The target is an SMI1/KNR4 family protein from Paenibacillus.

Target sequence: MSIFTGLQRLQIQAYYDEEFLIEHRFSNGRGFPPSYIDYVKTLGYGRLCGVWNIHIPLGDHPDSWLHRYHDWRAWFDDVLESEEVLQEAALEPDGFPQLLEHAVPFASSEEDDLLVWDIQSPDKRGEFPIYALNLRTWGNFRYAAPDLYSFVEALLDRERVKSILGTHRTPFPYTFEPF

Starting nanobody sequence: QVQLVETGGGLVQPGGSLRLSCTASGFTLSDLDTRWVRQAPGKGLEWLSGIDSEDGTITYADSVKGRFTISRDNAKNTLYLQMNSLQPDDTAVYFCAAIRMLSDPGGRRLPILYYWGQGTQVTVSS

Predicted structure:
Amino acid sequence: MSIFTGLQRLQIQAYYDEEFLIEHRFSNGRGFPPSYIDYVKTLGYGRLCGVWNIHIPLGDHPDSWLHRYHDWRAWFDDVLESEEVLQEAALEPDGFPQLLEHAVPFASSEEDDLLVWDIQSPDKRGEFPIYALNLRTWGNFRYAAPDLYSFVEALLDRERVKSILGTHRTPFPYTFEPF
Amino acid sequence: QVQLVETGGGLVQPGGSLRLSCTASGFTLSDLDTRWVRQAPGKGLEWLSGIDSEDGTITYADSVKGRFTISRDNAKNTLYLQMNSLQPDDTAVYFCAAIRMLSDPGGRRLPILYYWGQGTQVTVSS
Repeated sequence: MSIFTGLQRLQIQAYYDEEFLIEHRFSNGRGFPPSYIDYVKTLGYGRLCGVWNIHIPLGDHPDSWLHRYHDWRAWFDDVLESEEVLQEAALEPDGFPQLLEHAVPFASSEEDDLLVWDIQSPDKRGEFPIYALNLRTWGNFRYAAPDLYSFVEALLDRERVKSILGTHRTPFPYTFEPF
Repeated sequence: QVQLVETGGGLVQPGGSLRLSCTASGFTLSDLDTRWVRQAPGKGLEWLSGIDSEDGTITYADSVKGRFTISRDNAKNTLYLQMNSLQPDDTAVYFCAAIRMLSDPGGRRLPILYYWGQGTQVTVSS
């Protein structure tokens, strides 16, 4: 039983584009990681832990994963093409230059966080490391979790939440509110 | 806690009128871009009208221009859609949405989060 099962308060089947979820491939030839697939199938479209929007495949919907991915990649690509090189301090504590080149955005928060996968570092399960960055500084990358299961666990833990999102953060509620 | 709640849907005869309301709690509605959208049976989402939070510019889809009027009452933190001359193909679930926007350093406005109401059913039938 995954951590996502405990979040299901209402058993309402929300639409998601299952074909896209299973068949989409990133530039490295890999598909969506198993924890994300489980998240989409178990919870669907909604607000995670009070503040998080995990972008899921919704077809033409404006908040669909593909549209949101393109929104974020357009900005990252503009930054990468500017004459100004991303400052090393903006990558602190855990960021590195190649991360921006290959990062796959998949979630945003009410506190102006963005989550990305480092698809260049898959593990044996097909999971990608998750990094969080702050959109108010457009940087300050922090390694967050090895998969989405662990990310949700970290959001609920007093010490881990500060490690992944900053020392001012407090644990989020264990909730999911479908849209 | 952020919430949007639509009211005012119902059954109406062709040519009739309805006013939909969407009340926000947990945030100030005028700080966000706001929209009315609908979903007819078996169809995708159709954008209808919106108010831009930055300058208050109002826009309408061609399909409803002249028949629908969007407005906002900031004191009540409520968005409205006045719908006139309703026809059977206006039958749908109507949703309000609020969108938190962020401007990137180059001035591009990016949606950060969407907030959705639960929807209210409008049925136009004789």

All structures and binding effects described here, however plausible, are predictions and not measurements.

## Round 1: Ser103 and Ile112

Swapping Ser103 to Phe and Ile112 to Met in the binder's CDR3 loop (numbered sequentially along the chain) ranks far lower than the start. Originally, Ser103 only grazes target Trp138, while Ile112 rests against target Trp72 and makes backbone hydrogen bonds to target Arg68 and Ser108. The variant cannot be placed reliably, so neither swap can be singled out. The start remains the working design.

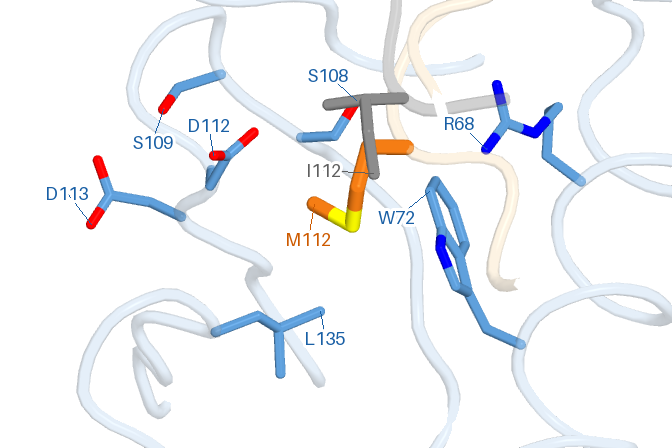
Ile112 to Met near target Arg68, Trp72 and Ser108, with the old side chain gray, the new one orange and target residues blue. In every panel, a dashed line is a polar contact in that particular model; some don't hold up in repeat predictions, and the text doesn't count them.

## Round 2: Leu110 and Tyr114

With Leu110 to Val and Tyr114 to Arg, predicted binding is far weaker, and both swaps are dropped. Binder Leu110 had met target Trp72 and Trp138, and Tyr114 had lain against target Pro62 and Asp63. Shortening the leucine or removing the ring could spoil these fits, but there is no dependable model of the new complex.

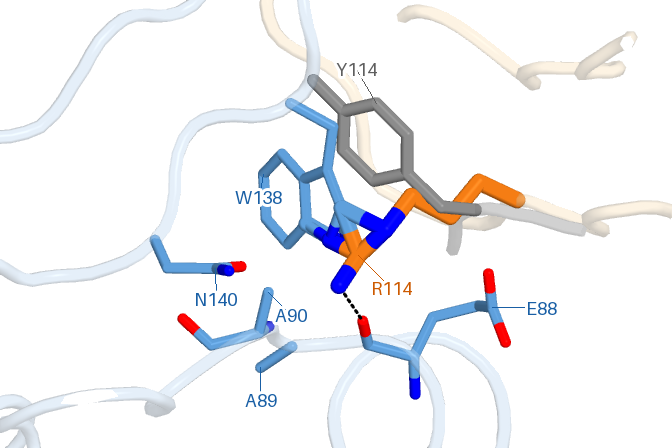
Tyr114 to Arg, with the old binder overlaid on the new pose and target Glu88, Trp138 and Asn140 drawn.

## Round 3: Asp104

Asp104 to Ser scores above the working design and is carried forward. The aspartate sat against target Trp75 and Trp138; serine keeps the Trp75 contact and hydrogen-bonds to target Asp78. Binder Pro105 also reaches target Val79 and Val85, although Leu110 leaves target Trp72. The likely benefit is removal of a negative charge from an aromatic patch beside an acidic residue.

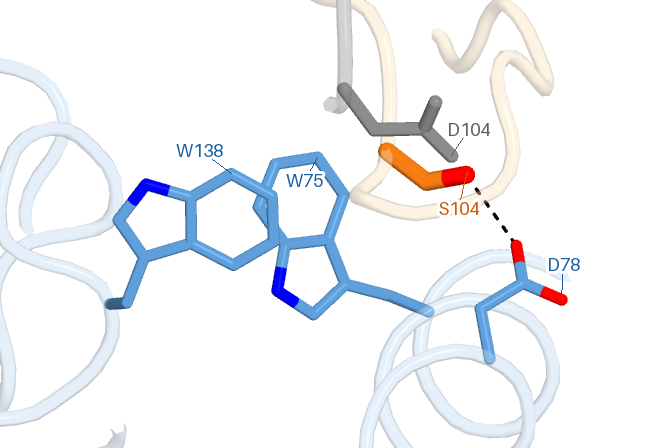
Asp104 to Ser beside target Trp75, Asp78 and Trp138.

## Round 4: Ser103 and Ile112

Together, Ser103 to Leu and Ile112 to Val rank higher, and both enter the working design. Binder position 103 stays peripheral, brushing target Trp138 instead of Trp75. Val112 retains the contacts with target Trp72 and Ser108, adds Leu135 and restores a backbone hydrogen bond to Arg68. Binder Leu102 and Ser104 now meet target Trp138, though the serine's hydrogen bond is lost. Valine may seat the loop more snugly, but neither swap is tested alone.

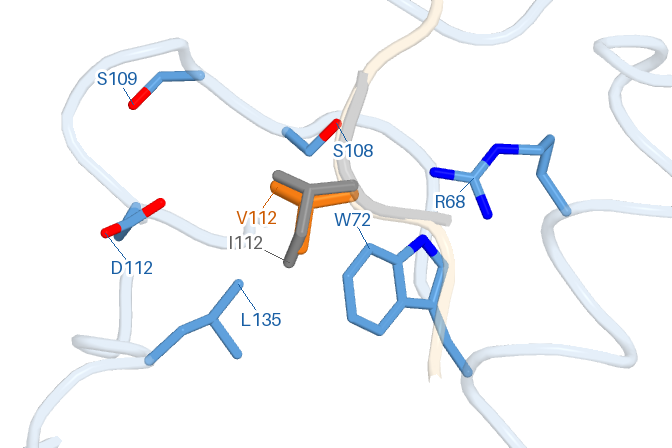
Ile112 to Val among target Arg68, Trp72, Ser108 and Leu135.

## Round 5: Val112

Val112 to Lys is predicted to be severely damaging, so valine stays. Lysine keeps the contacts with target Arg68 and Trp72 but loses those with Ser108 and Leu135. It forms a salt bridge with target Asp112, while binder Arg100 loses its own bridge to that residue. The swap apparently just trades one ion pair for another, at the cost of putting charge in a largely hydrophobic site.

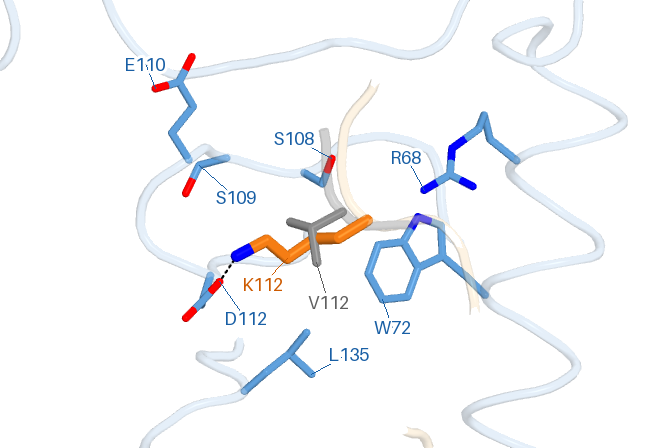
Val112 to Lys near target Trp72, Asp112 and Leu135.

## Round 6: Ser104 and Tyr115

The pair Ser104 to Tyr and Tyr115 to Phe scores far below the working design and is discarded. Phe115 lies against target Glu110 just as tyrosine did. Tyr104 keeps target Trp75 and hydrogen-bonds to Asp78, but binder positions 102, 104 and 110 all lose target Trp138. The large ring may displace the loop, although a cost from the missing hydroxyl at 115 cannot be excluded.

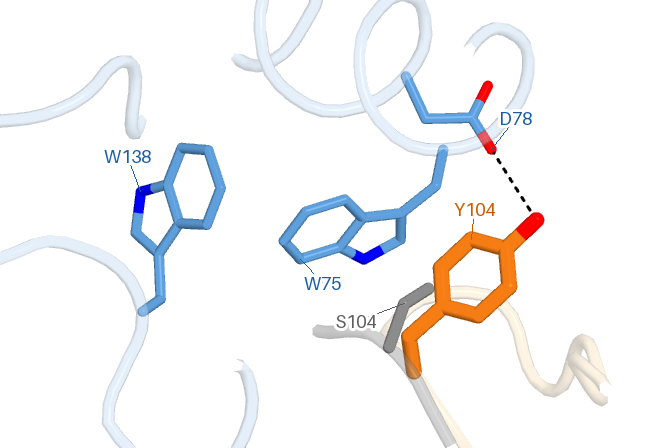
Ser104 to Tyr with target Trp75, Asp78 and Trp138.

## Round 7: Ser104 and Tyr115

Combining Ser104 to Phe with Tyr115 to Asp underperforms in silico, and neither is kept. Phe104 contacts target Trp75 and Leu135, while target Trp138 again separates from binder positions 102, 104 and 110. Asp115 gives up target Glu110 for a salt bridge with target Arg47. The new contacts seem not to repay the lost ones, though each swap's share is unknown.

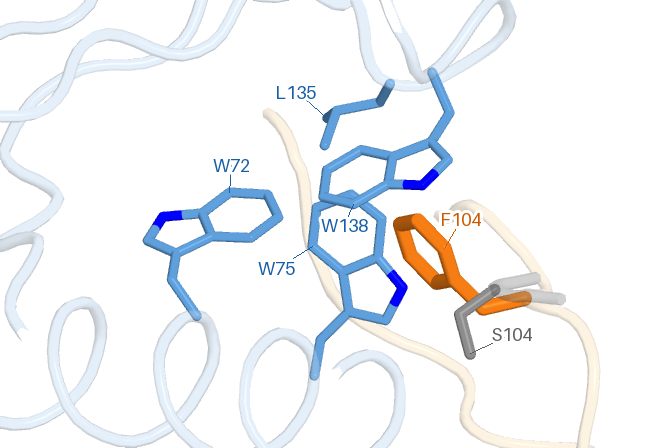
Ser104 to Phe among target Trp72, Trp75, Leu135 and Trp138.

## Round 8: Arg108

Predicted binding is weaker with Arg108 to Ser, and arginine is retained. Its long side chain lies against target Ala74 and forms a salt bridge with Asp78 on the same helix, whereas serine hardly reaches Asp78. Binder Ser104 regains its hydrogen bond to that aspartate, but this neutral partner apparently cannot replace the charged one.

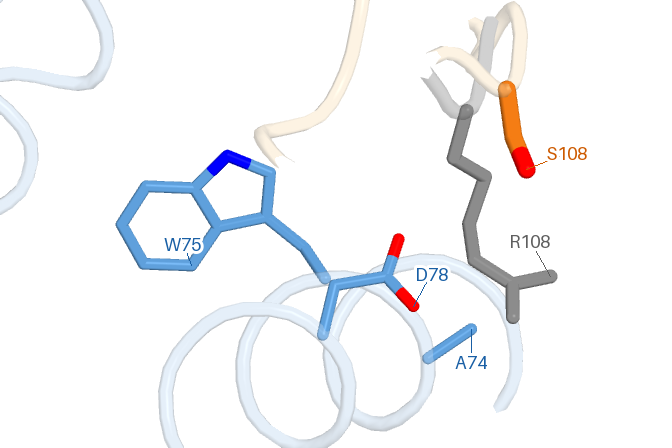
Arg108 to Ser beside target Ala74, Trp75 and Asp78.

## Round 9: Leu113

Leu113 to Ile is predicted to be tolerated, ranking about level, and the working design keeps leucine. Isoleucine preserves the contacts with target Ser109 and Glu110 and loses the one with Asn53. That contact seems to matter little, and either aliphatic shape appears to suit the site.

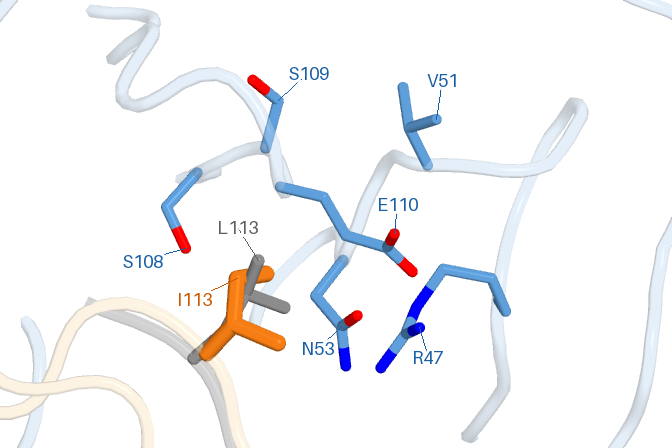
Leu113 to Ile near target Asn53, Ser109 and Glu110.

## Round 10: Ser104

Ser104 to Leu scores about the same as the working design and is not adopted. Leucine keeps target Trp75 and exchanges Trp138 for Leu135. Binder Leu102 and Leu110 also lose target Trp138, but Pro105 gains a backbone hydrogen bond to target Trp75, and the changes seem to balance. Losing Trp138 is therefore unlikely to explain rounds 6 and 7 by itself.

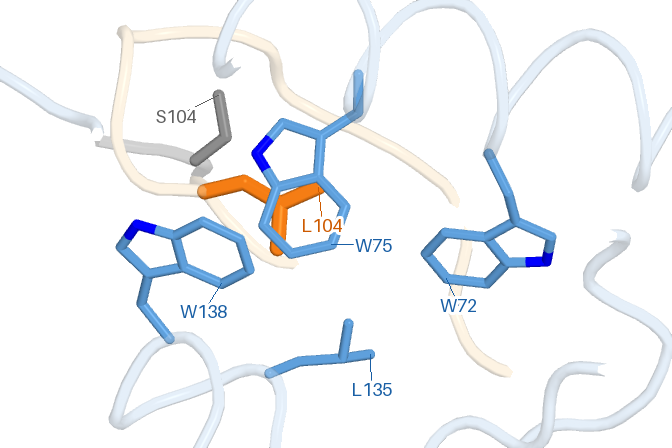
Ser104 to Leu with target Trp75, Leu135 and Trp138.

## Round 11: Arg100 and Leu102

Arg100 to Gly with Leu102 to Tyr ranks far lower and is set aside. In the working design, Arg100 forms a salt bridge with target Asp112, and Leu102 nestles against target Leu135 and Trp138. Lost charge pairing, a looser backbone or crowding by tyrosine could each contribute, but the variant's placement is too uncertain to tell.

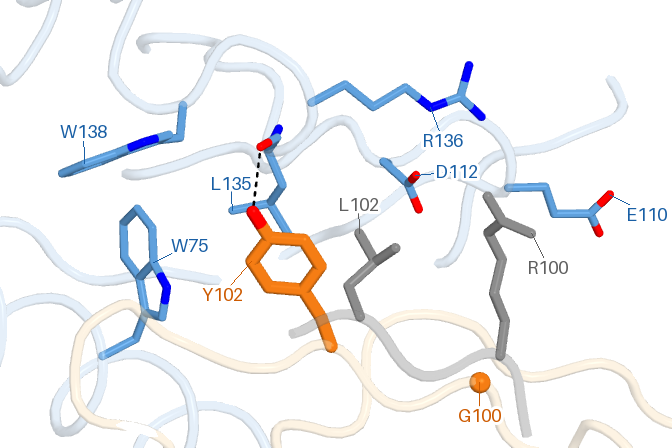
Arg100 to Gly and Leu102 to Tyr near target Asp112, Leu135 and Trp138.

## Round 12: Pro105

Pro105 to Thr scores below the working design, so proline remains. Its ring sits against target Trp138, whereas threonine only skims target Asp78, Val79, Ser82 and Val85. Binder Leu102 and Ser104 lose Trp138 too, and Leu110 loses target Trp72. These wider losses suggest that proline's rigidity helps shape the loop.

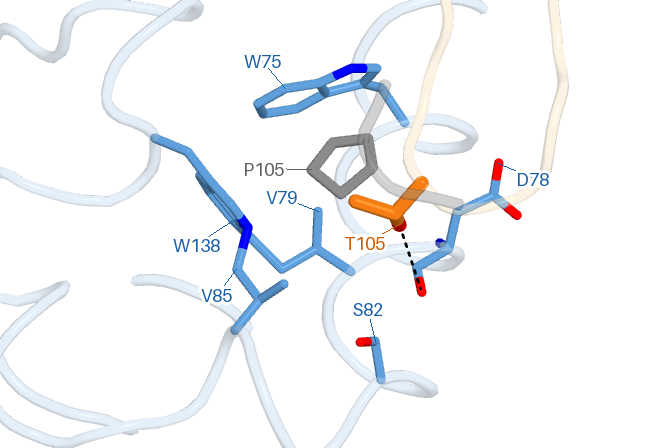
Pro105 to Thr among target Asp78, Val79, Val85 and Trp138.

## Round 13: Leu110 and Leu113

Leu110 to Phe with Leu113 to Ile outperforms the working design in silico, and both swaps are carried forward. Leu110 touched target Asp71, Trp72 and Trp138; phenylalanine lies along the target helix at Asp71, Ala74 and Trp75. Binder Leu102 also gains target Trp75, and Ser104 hydrogen-bonds to target Asp78. Ile113 behaves as in round 9, where it was neutral alone, so the gain probably comes from Phe110, whose broad ring may cover the helix better.

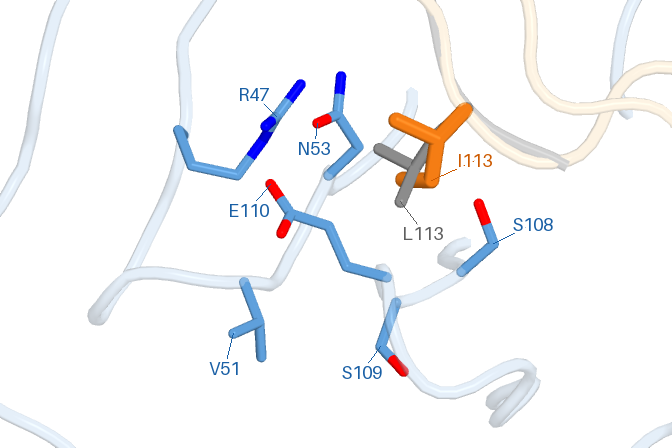
Leu113 to Ile with target Arg47, Asn53, Ser109 and Glu110.

## Round 14: Pro111

Pro111 to Trp makes predicted binding far weaker and is rejected. Proline fits against target Arg68 and Asp71, with a backbone hydrogen bond to Arg68; tryptophan finds no consistent partner. The whole binder shifts, and its framework Leu45 leaves target His61. The bulky residue probably cannot reproduce proline's compact fit or backbone geometry.

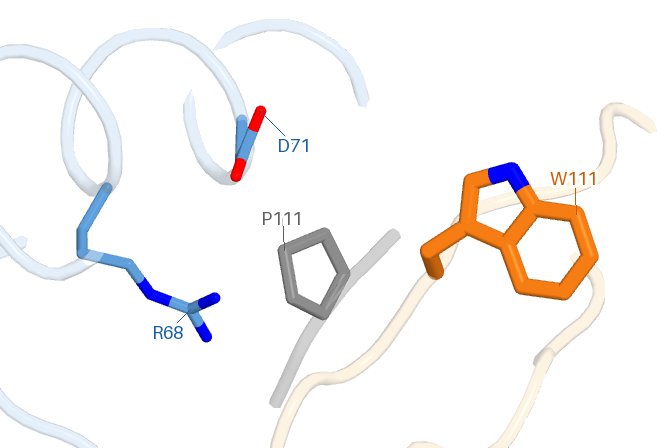
Pro111 to Trp beside target Arg68 and Asp71.

## Round 15: Tyr114

Swapping Tyr114 to His ranks lower, leaving tyrosine in place. Histidine keeps the backbone hydrogen bond to target Arg47 and adds a hydrogen bond to target Asp63, but no longer covers Pro62. Contact between the larger ring and this target proline may be worth more than the added polar bond.

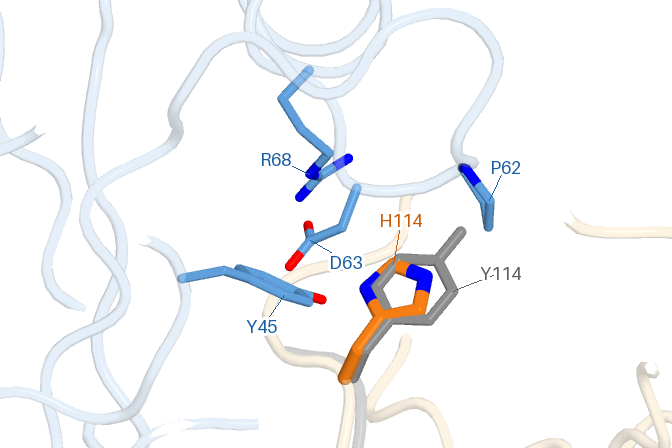
Tyr114 to His near target Tyr45, Pro62 and Asp63.

## Round 16: Ser104

Ser104 to Asp, a return to the starting residue, is predicted to be highly damaging, and serine stays. Serine touches target Trp75 and hydrogen-bonds to Asp78, whereas the variant has no reliable binding geometry. Repulsion from Asp78 is plausible and agrees with round 3. The starting design did accommodate aspartate, so the intervening swaps may have made the loop less forgiving.

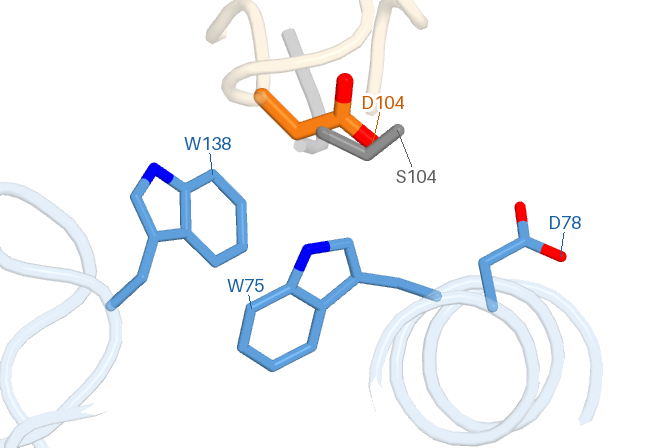
Ser104 to Asp with target Trp75, Asp78 and Trp138.

## Round 17: Pro111 and Val112

Pro111 to Phe plus Val112 to Phe scores far below the working design, which is unchanged. The original residues hold the binder's backbone close to target Arg68 and Ser108, with valine tucked against target Trp72 and Leu135. No trustworthy complex emerges for the variant. Adjacent rings probably overcrowd this stretch, though either alone might be responsible.

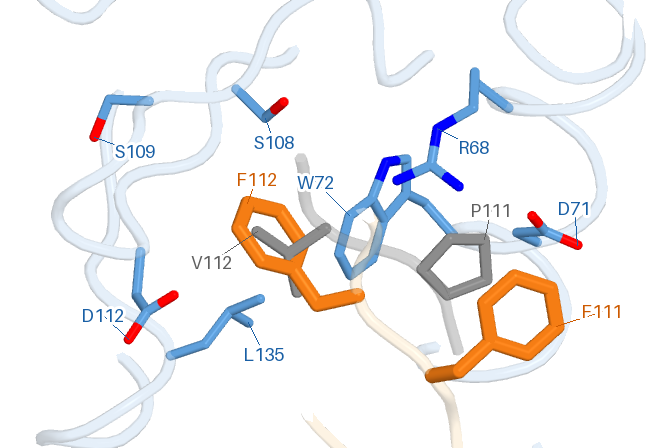
Pro111 to Phe and Val112 to Phe among target Arg68, Asp71, Trp72 and Leu135.

## Round 18: Leu103 and Arg108

Leu103 to Asp with Arg108 to Leu underperforms heavily in silico, and both are dropped. Binder position 103 only brushes target Trp75 before and after. Leu108 has no lasting contact, forfeiting arginine's salt bridge with target Asp78 and hydrogen bond to the Ala74 backbone. That loss echoes round 8, but added negative charge near the target's acidic helix may also contribute.

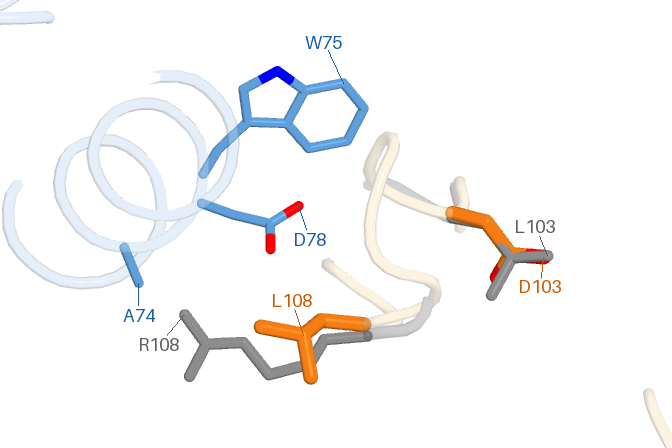
Leu103 to Asp and Arg108 to Leu near target Ala74, Trp75 and Asp78.

## The final design

The best design is that of round 13, which ranks far higher than the start. It carries Ser103 to Leu, Asp104 to Ser, Leu110 to Phe, Ile112 to Val and Leu113 to Ile, and its interface is predicted with confidence.

Final sequence: QVQLVETGGGLVQPGGSLRLSCTASGFTLSDLDTRWVRQAPGKGLEWLSGIDSEDGTITYADSVKGRFTISRDNAKNTLYLQMNSLQPDDTAVYFCAAIRMLLSPGGRRFPVIYYWGQGTQVTVSS

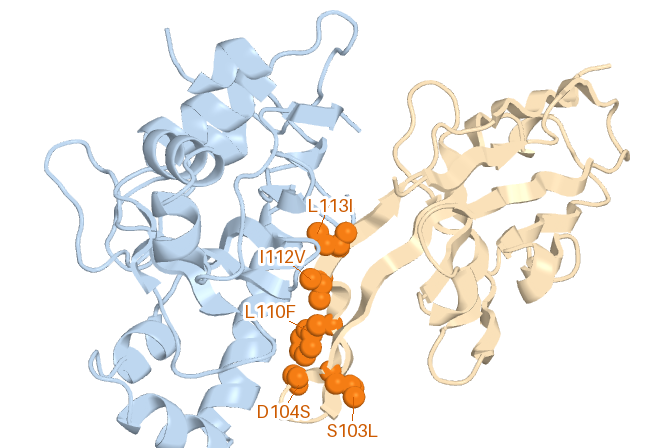
The final complex, with the target pale blue, the binder pale orange and side chains that differ from the start as orange spheres.

## What the predictions favor

The predictions favor a CDR3 that covers the target's helical face from Arg68 to Val79 and complements nearby acidic residues. Binder Arg108 pairs with target Asp78, and Arg100, never changed alone, pairs with target Asp112. Hydrophobic contact comes from Leu102 and an aromatic Phe110 around target Trp75, and from a compact, branched Val112 against target Trp72 and Leu135. Prolines are preferred at binder positions 105 and 111, and tyrosine at 114. Framework Leu45 and Trp116, both untested, add contact at target His61.

Binder position 104 does best with an uncharged, nonaromatic residue such as serine or leucine, 113 accepts leucine or isoleucine, and 103 makes little direct contact. The predictions disfavor negative charge at 104, lysine at 112, a bulky ring at 111 and loss of Arg108. Aromatics at 104 and larger hydrophobic residues at 112 also fare poorly, though only paired swaps test them. Across these models, a new hydrogen bond or salt bridge offers no assured gain when it displaces existing close contacts.